# Designing a minibinder for a HicB-like antitoxin

An aspartate on one of the target's strands places a negative charge near the hydrophobic side chains of the binding site. The target is a HicB-like antitoxin domain-containing protein from Chloroflexota, and the sequence may be just one domain of it. The binder is a 67-residue minibinder with two helices.

Target sequence: MDRMAVATGLKYPAIIDGELGGYGVIIPDIPGVCGAMGDTVDEALTNAEEVLKIFVELIEADGGVVPPPSDPATLELEPGEMIAYVPLRVTAPTA

Starting binder: MSLEELIKFAEEQIDFYEKRIKRLKYEIDKDPEKYHYLKARLERYEKSFDEFLKFILKMILKALKNQ

Co-folded model of the target and the binder:
Amino acid sequence: MDRMAVATGLKYPAIIDGELGGYGVIIPDIPGVCGAMGDTVDEALTNAEEVLKIFVELIEADGGVVPPPSDPATLELEPGEMIAYVPLRVTAPTA
Amino acid sequence: MSLEELIKFAEEQIDFYEKRIKRLKYEIDKDPEKYHYLKARLERYEKSFDEFLKFILKMILKALKNQ
């Protein structure tokens, strides 16, 4: 096994709102992370994943601590909202 | 990220936030019976936008200083 991509990459609960042609995604655990509009849920989640990656990279480059994922049971959803998980892909190397 | 990449990222995210917030404010005004439902969503986006702006401005300024 030698490798690993550390398969223990984190996943962050995300709140999806909107409808076909205009979804939005927010990751409450990382303030300021918002997926750009997507025409589909999958697109919005993909955009949110890229935004999350950018934030984490910038936070770590600045010497900050990335907040850990929280329990999605703490989220208050409104009608028409969904929860999904956005992975934080760790593309090692630790450098 | 390069300064150019940070600026493009900021522009895209700001455009999204502004459009979403404007749309939510319009919907709240149009349909008051959904007020609490949409108000919670609007508050979430407004808070996220404020945090985004603080964060991205800091990163852009840092990139400018590292030229």
């Amino acid at each position: 096994m030698d490798r690993m991509a550390v398969a223990t990459g984190l996943k962050y609960p995300a709140i999806i709102d909107g409808e076909l042609g205009g979804y939005g995604v927010i990751i409450p655990d990382i303030p300021g992370v918002c997926g750009a509009m997507g025409d589909t849920v999958d697109e919005a989640l993909t955009n949110a994943e890229e935004v999350l990656k950018i934030f984490v990279e910038l936070i770590e480059a600045d010497g900050g601590v990335v907040p850990p994922p929280s329990d999605p049971a703490t989220l208050e959803l409104e009608p028409g909202e969904m929860i999904a998980y956005v992975p934080l892909r760790v593309t090692a190397p630790t450098a | 990220m390069s300064l150019e990449e940070l600026i493009k990222f900021a522009e895209e995210q700001i455009d999204f936030y502004e459009k979403r917030i404007k749309r939510l404010k319009y919907e709240i005004d149009k349909d008051p019976e959904k007020y609490h439902y949409l108000k919670a969503r609007l508050e979430r986006y407004e808070k996220s936008f404020d945090e985004f702006l603080k964060f991205i401005l800091k990163m852009i300024l840092k990139a400018l200083k590292n030229q």

All structures and outcomes here are computed, with effects on binding predicted by evaluating modelled interfaces, and nothing is measured.

That aspartate is the target's D17, and the binder's R20, R41 and Y45 surround it. Nearby, the target offers I26, C34 and an acidic loop carrying E78 and E81. A target helix presents V51, I54, F55, L58 and I59, followed by the acidic D62. Both chains have an F55, so keep track of which is meant. Every swap is in the binder, and each candidate is built on and compared with the running best, initially the starting binder.

## 1. F9N and Y37F

Swapping in F9N and Y37F gives a poorer predicted binder. On helix 1, F9 lies against the target's V51, I54 and F55, whereas the small, polar N9 reaches only I54. On helix 2, F37 keeps the tyrosine's contact with target P79 and adds E78. Lost hydrophobic cover at position 9 is the likelier cause, though the swaps are not separated.

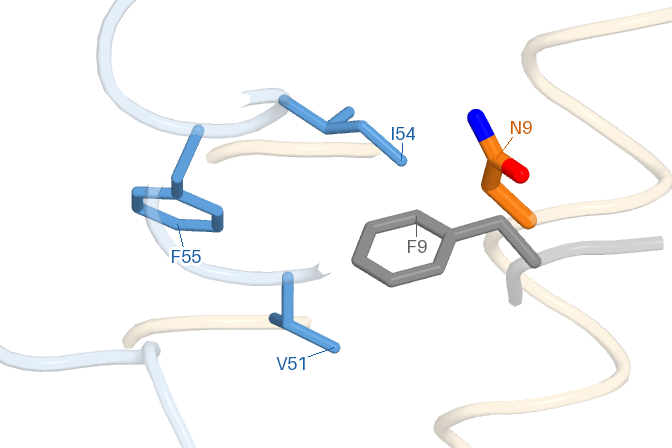
F9N beside target V51, I54 and F55, with the old side chain in gray, the new one in orange and target residues in blue. In every panel, a dashed line is a polar contact in that particular model; a bond that most other predictions lack is treated as absent in the text.

## 2. M59Q

With M59Q, computed binding goes up. Near the end of helix 2, methionine rests against the target's L58 and D62. Glutamine keeps the L58 contact and hydrogen-bonds to D62, while the binder's K62 also settles against that aspartate. An amide probably suits this boundary between hydrophobic and charged surface. This candidate becomes the running best.

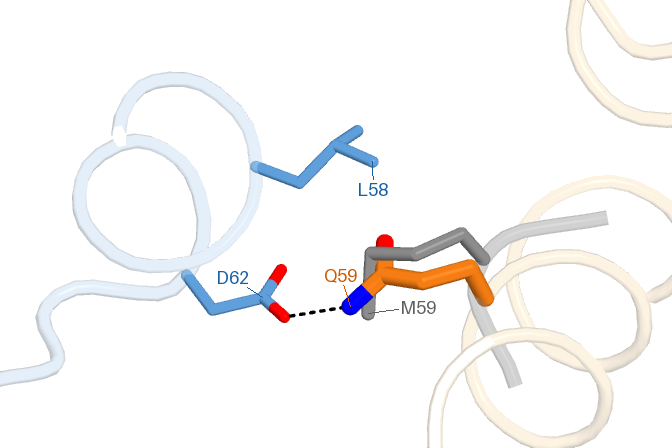
M59Q with target L58 and D62.

## 3. S48T and F55S

The pair S48T and F55S, both on helix 2, is expected to hurt. T48 meets the target's G32, which serine only grazes. But the binder's F55 spans target F55, L58 and I59, and S55 retains only the phenylalanine. Binder M1 and L6 also lose target L58, suggesting that the hydrophobic cluster loosens without the ring.

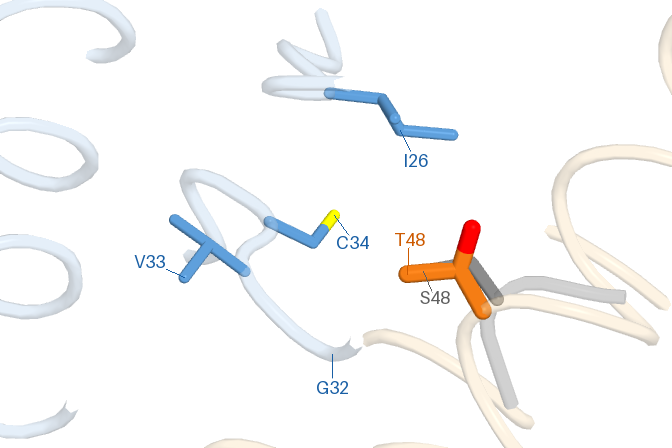
S48T with target I26, G32, V33 and C34.

## 4. R44W and F55L

With R44W and F55L, the design is predicted to bind much worse. R44, on helix 2, contacts the target's I15 and I26, hydrogen-bonds to the E76 backbone and forms a salt bridge with E81. Tryptophan gives up those polar links and lies against I26, P28 and V33. L55 keeps target L58 and I59 but loses target F55. The whole binder shifts, so blame is hard to assign.

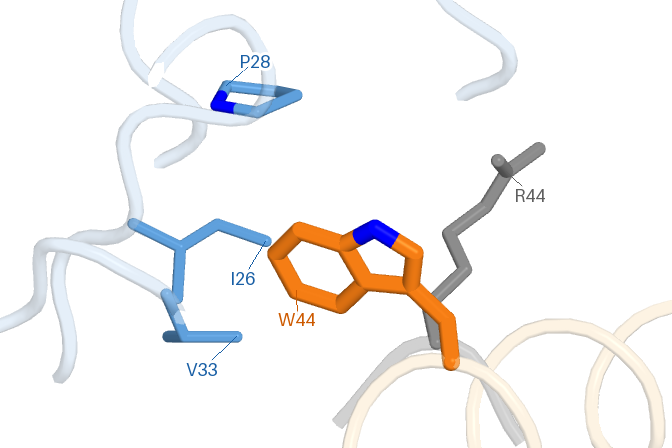
R44W with target I26, P28 and V33, the old binder laid onto the new pose.

## 5. R23M and Y45F

Computed binding goes down with R23M and Y45F. M23, on helix 1, gains contact with the target's G22. F45, on helix 2, still meets target I26 and C34, but has no hydroxyl to hydrogen-bond to D17. The binder's Y17 also loses its links to target G32 and C34. These losses plausibly outweigh the small gains along helix 1.

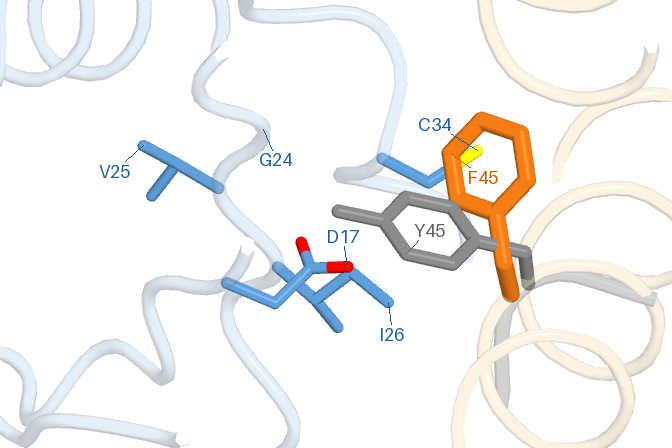
Y45F with target D17, G24, V25, I26 and C34.

## 6. M1W, A40K and Q59L

Together, M1W, A40K and Q59L make a far poorer predicted binder. At the binder's N terminus, W1 touches target I54 and L58 as methionine does, and K40 on helix 2 touches E78 as alanine does. L59 stays beside target L58 and D62 but cannot hydrogen-bond to the aspartate. That may contribute, although the contacts do not explain so large a drop.

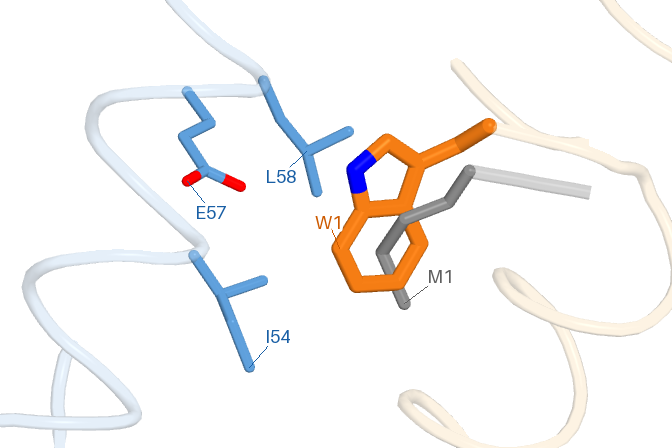
M1W with target I54, E57 and L58.

## 7. L24K and Y45A

The combination of L24K and Y45A is predicted to bind worse. L24, on helix 1, has no lasting target contact, and lysine there forms a salt bridge with target D17. Alanine at 45, however, loses D17 and C34 and only brushes I26. The binder's R20 also loses its hydrogen bond to the target's G22 backbone. A new charge pair apparently cannot make up for these losses.

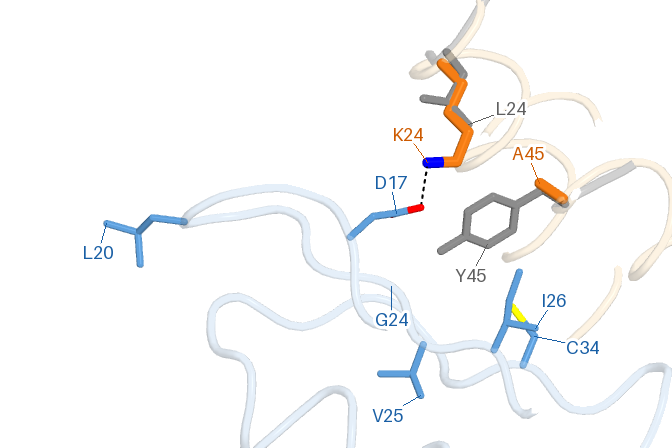
Y45A and L24K with target D17, L20, G24, V25, I26 and C34.

## 8. F16M and R44K

F16M with R44K is expected to help. On helix 1, the flexible M16 runs along the target's C34, G35, A36 and M37, where phenylalanine meets only A36 and M37. K44 gives up arginine's contacts with target I15, I26 and E76 but preserves the salt bridge to E81. Methionine may follow this surface more closely, though neither swap can take the credit alone. Both join the running best.

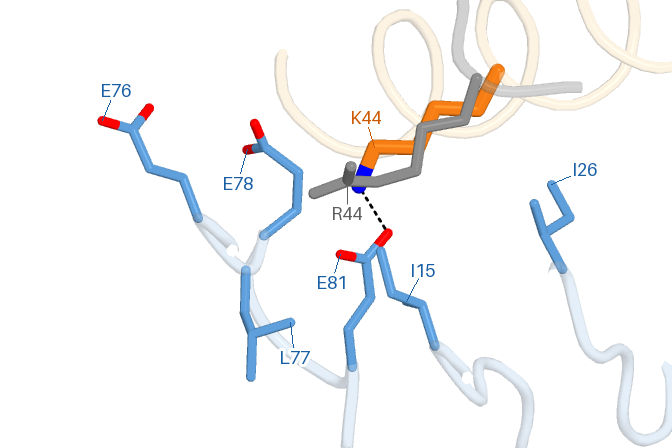
R44K with target I15, I26, E76, L77, E78 and E81.

## 9. M1I and M16V

After M1I and M16V, computed binding falls. I1 keeps methionine's contact with target L58. V16 reaches only A36 of the target's C34 to M37 stretch, and the binder's Q13 loses its hydrogen bond to the C34 backbone. Valine is short and beta-branched, so it probably lacks the reach and suits the helix less well.

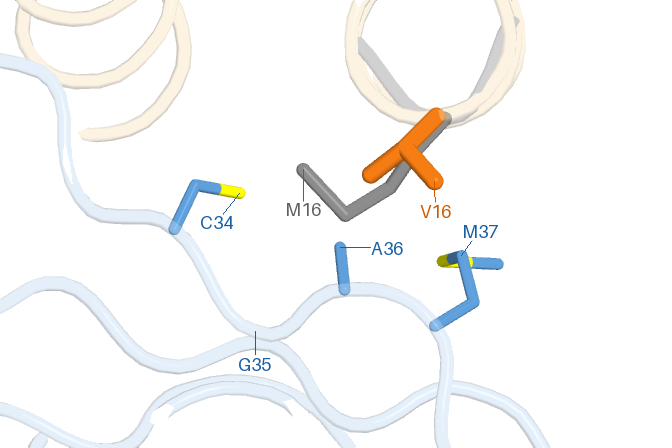
M16V with target C34, G35, A36 and M37.

## 10. K19R, R20K and A40P

K19R, R20K and A40P yield a better predicted binder. The direct contacts change little. On helix 1, R19 still touches target M37, while K20 keeps the D17 salt bridge and G22 backbone hydrogen bond and trades A36 for M37. P40 stays against target E78.

The gains appear elsewhere: binder Y35 meets target L20, Y37 hydrogen-bonds to target E19, and R41 forms a salt bridge with E19. Proline, early in helix 2, might adjust how these neighbours sit, but its effect is not isolated. All three swaps carry into the running best.

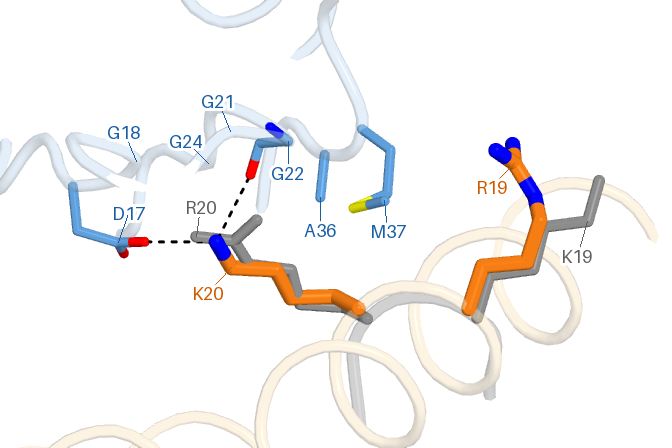
R20K and K19R with target D17, G18, G21, G22, G24, A36 and M37.

## 11. R41N, K44H and F55L

The helix 2 swaps R41N, K44H and F55L are expected to hurt badly. R41 forms salt bridges with the target's D17 and E19 and hydrogen-bonds to the P79 backbone, while N41 only hydrogen-bonds to E81. H44 trades the E81 salt bridge for contact with I26, and L55 loses target L58 and I59. Weakening the charged and hydrophobic regions at once could explain the size of the fall.

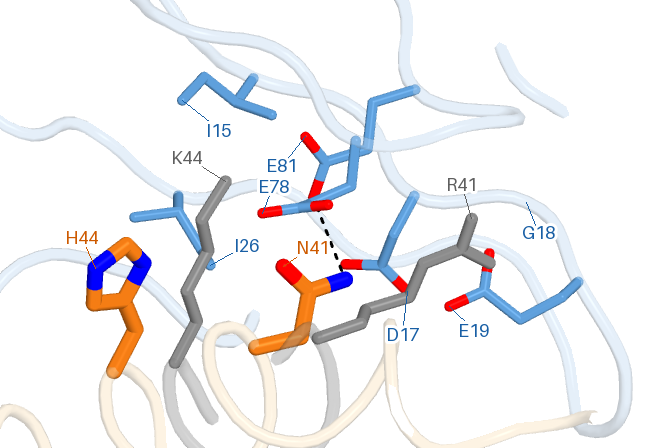
R41N and K44H with target I15, D17, G18, E19, I26, E78 and E81.

## 12. M1F, F9R and K62R

Computed binding drops sharply with M1F, F9R and K62R. F1 adds target I54 and E57 to the L58 contact, and R62 preserves lysine's salt bridge with target D62. R9 loses target V51 and F55 and brings a charge to a hydrophobic surface. As in candidate 1, replacing the ring at position 9 is the leading suspect.

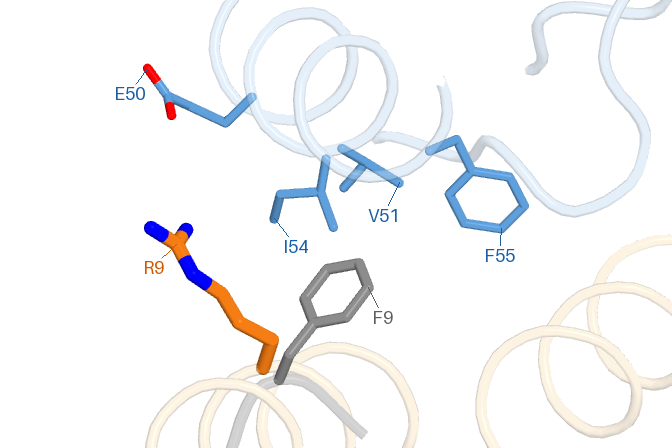
F9R with target E50, V51, I54 and F55.

## 13. K20H, P40K and R41M

With K20H, P40K and R41M, the result is a poorer predicted binder. H20 hydrogen-bonds to target D17 but loses the salt bridge and the link to G22. K40 touches target E78, as proline does. M41 lies against target E78 and E81, abandoning the salt bridges to D17 and E19, and several binder contacts with target L20 vanish. This acidic region seems to favor positive charges at 20 and 41.

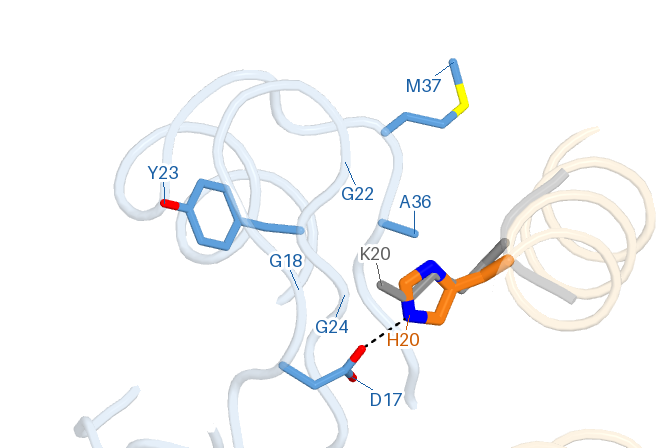
K20H with target D17, G18, G22, Y23, G24, A36 and M37.

## 14. L6V, Y45L and F55I

The design carrying L6V, Y45L and F55I is predicted to bind far worse. On helix 1, the shorter V6 scarcely reaches target L58. L45 loses target D17 and I26 and only skims C34, while I55 keeps target F55 and I59 but loses L58. Every new side chain is hydrophobic, which suggests that size and shape matter as well as oiliness.

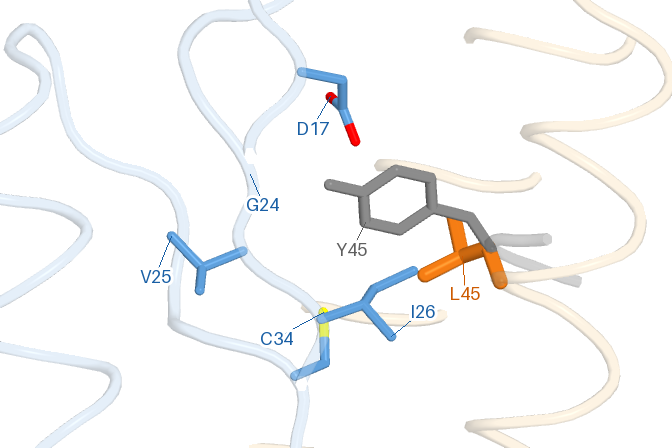
Y45L with target D17, G24, V25, I26 and C34.

## 15. F55L

On its own, F55L is expected to hurt. Leucine touches the target's F55 but no longer L58 or I59. Further along helix 2, Q59 loses its hydrogen bond to target D62, and K62 sits less closely against that residue. This single swap isolates position 55, where the broad ring seems to span a patch that leucine only partly covers.

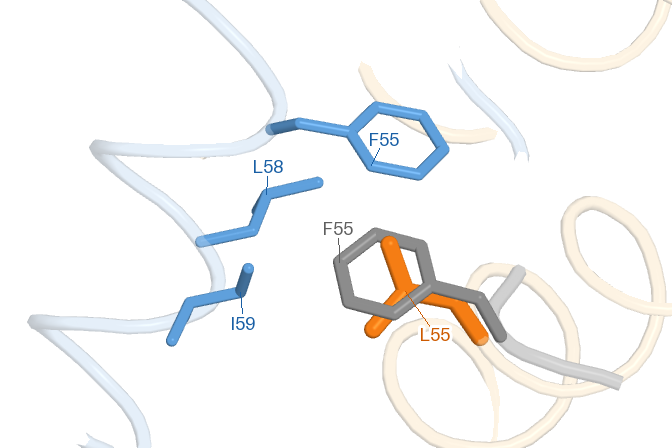
The binder's F55L with target F55, L58 and I59.

## 16. F55I

F55I alone sends computed binding down steeply. Like leucine, isoleucine keeps only the target's F55, and the hydrogen bond from Q59 to target D62 goes. The binder's R41 also trades its salt bridge with target D17 for one with E81. Beta-branching may fit this helical position poorly, which could explain a larger penalty than leucine's.

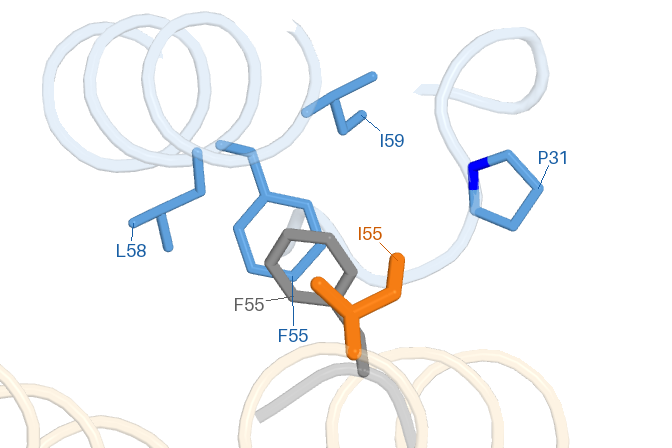
The binder's F55I with target P31, F55, L58 and I59.

## 17. R19N and K62R

R19N and K62R leave predicted binding about the same, and the running best stands. N19 all but loses target M37, although the binder's R23 picks up that contact. R62 maintains the salt bridge with target D62. Both positions look tolerant of these changes, making K62R an unlikely cause of the drop in candidate 12.

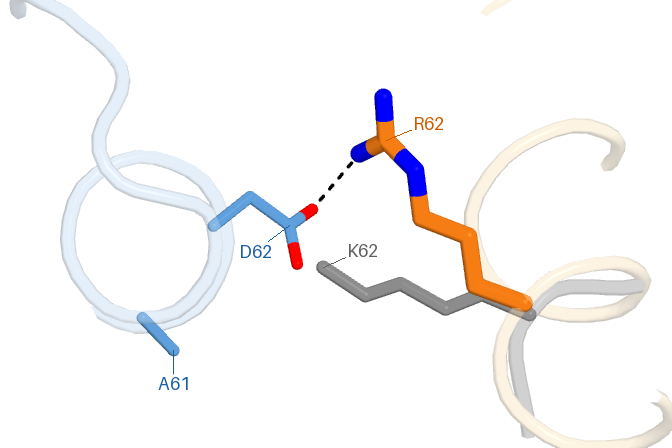
K62R with target A61 and D62.

## 18. Y45A and Q59E

Y45A with Q59E makes a much poorer predicted binder. A45 has no stable contact with the target, and the binder's R41 loses its salt bridge to target D17. E59 still touches target L58 but puts a negative charge beside D62, where glutamine offers a hydrogen bond. Repulsion probably compounds the loss of the tyrosine.

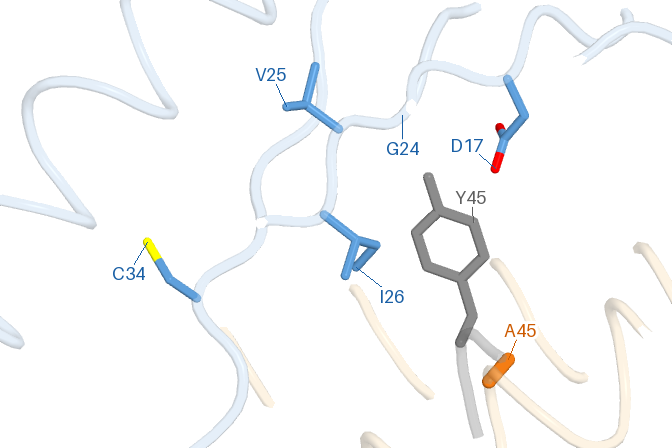
Y45A with target D17, G24, V25, I26 and C34.

## What this target asks of a binder

The overall best is candidate 10, which carries F16M, K19R, R20K, A40P, R44K and M59Q. It is predicted to bind far better than the starting binder, and its interface is modelled with confidence.

Final binder: MSLEELIKFAEEQIDMYERKIKRLKYEIDKDPEKYHYLKPRLEKYEKSFDEFLKFILKQILKALKNQ

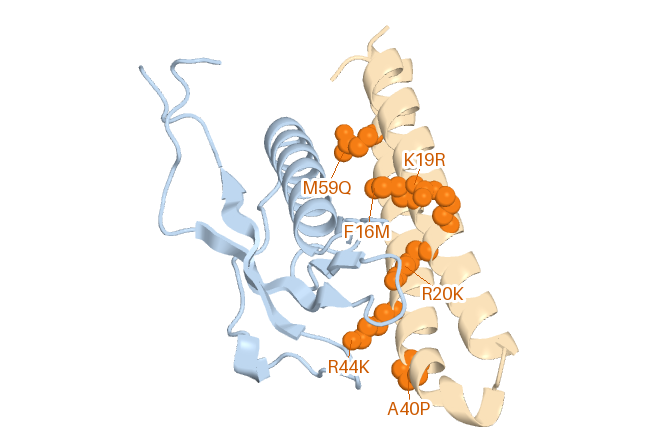
The final complex, with the target in pale blue, the binder in pale orange and the side chains that differ from the start as orange spheres.

Against the target's hydrophobic helix, the predictions favor phenylalanine at binder positions 55 and 9, supported by L6. The evidence is firmest at 55, where even leucine or isoleucine alone lowers computed binding. Beside the target's D62, they favor glutamine at 59, with lysine or arginine at 62.

In the acidic region, they favor tyrosine at 45, whose ring covers target I26 and C34 while its hydroxyl reaches D17. They also favor positive charges at 20, 41 and 44, facing target D17, E19 and E81, and a long, flexible side chain at 16 near target A36. These preferences, like those at 6 and 9 and for proline at 40, rest on combined swaps and are less certain.

The predictions argue against shrinking the aromatic anchors, putting polar residues at 9, removing the positive charges that face the acidic region, or placing an acid next to the target's D62.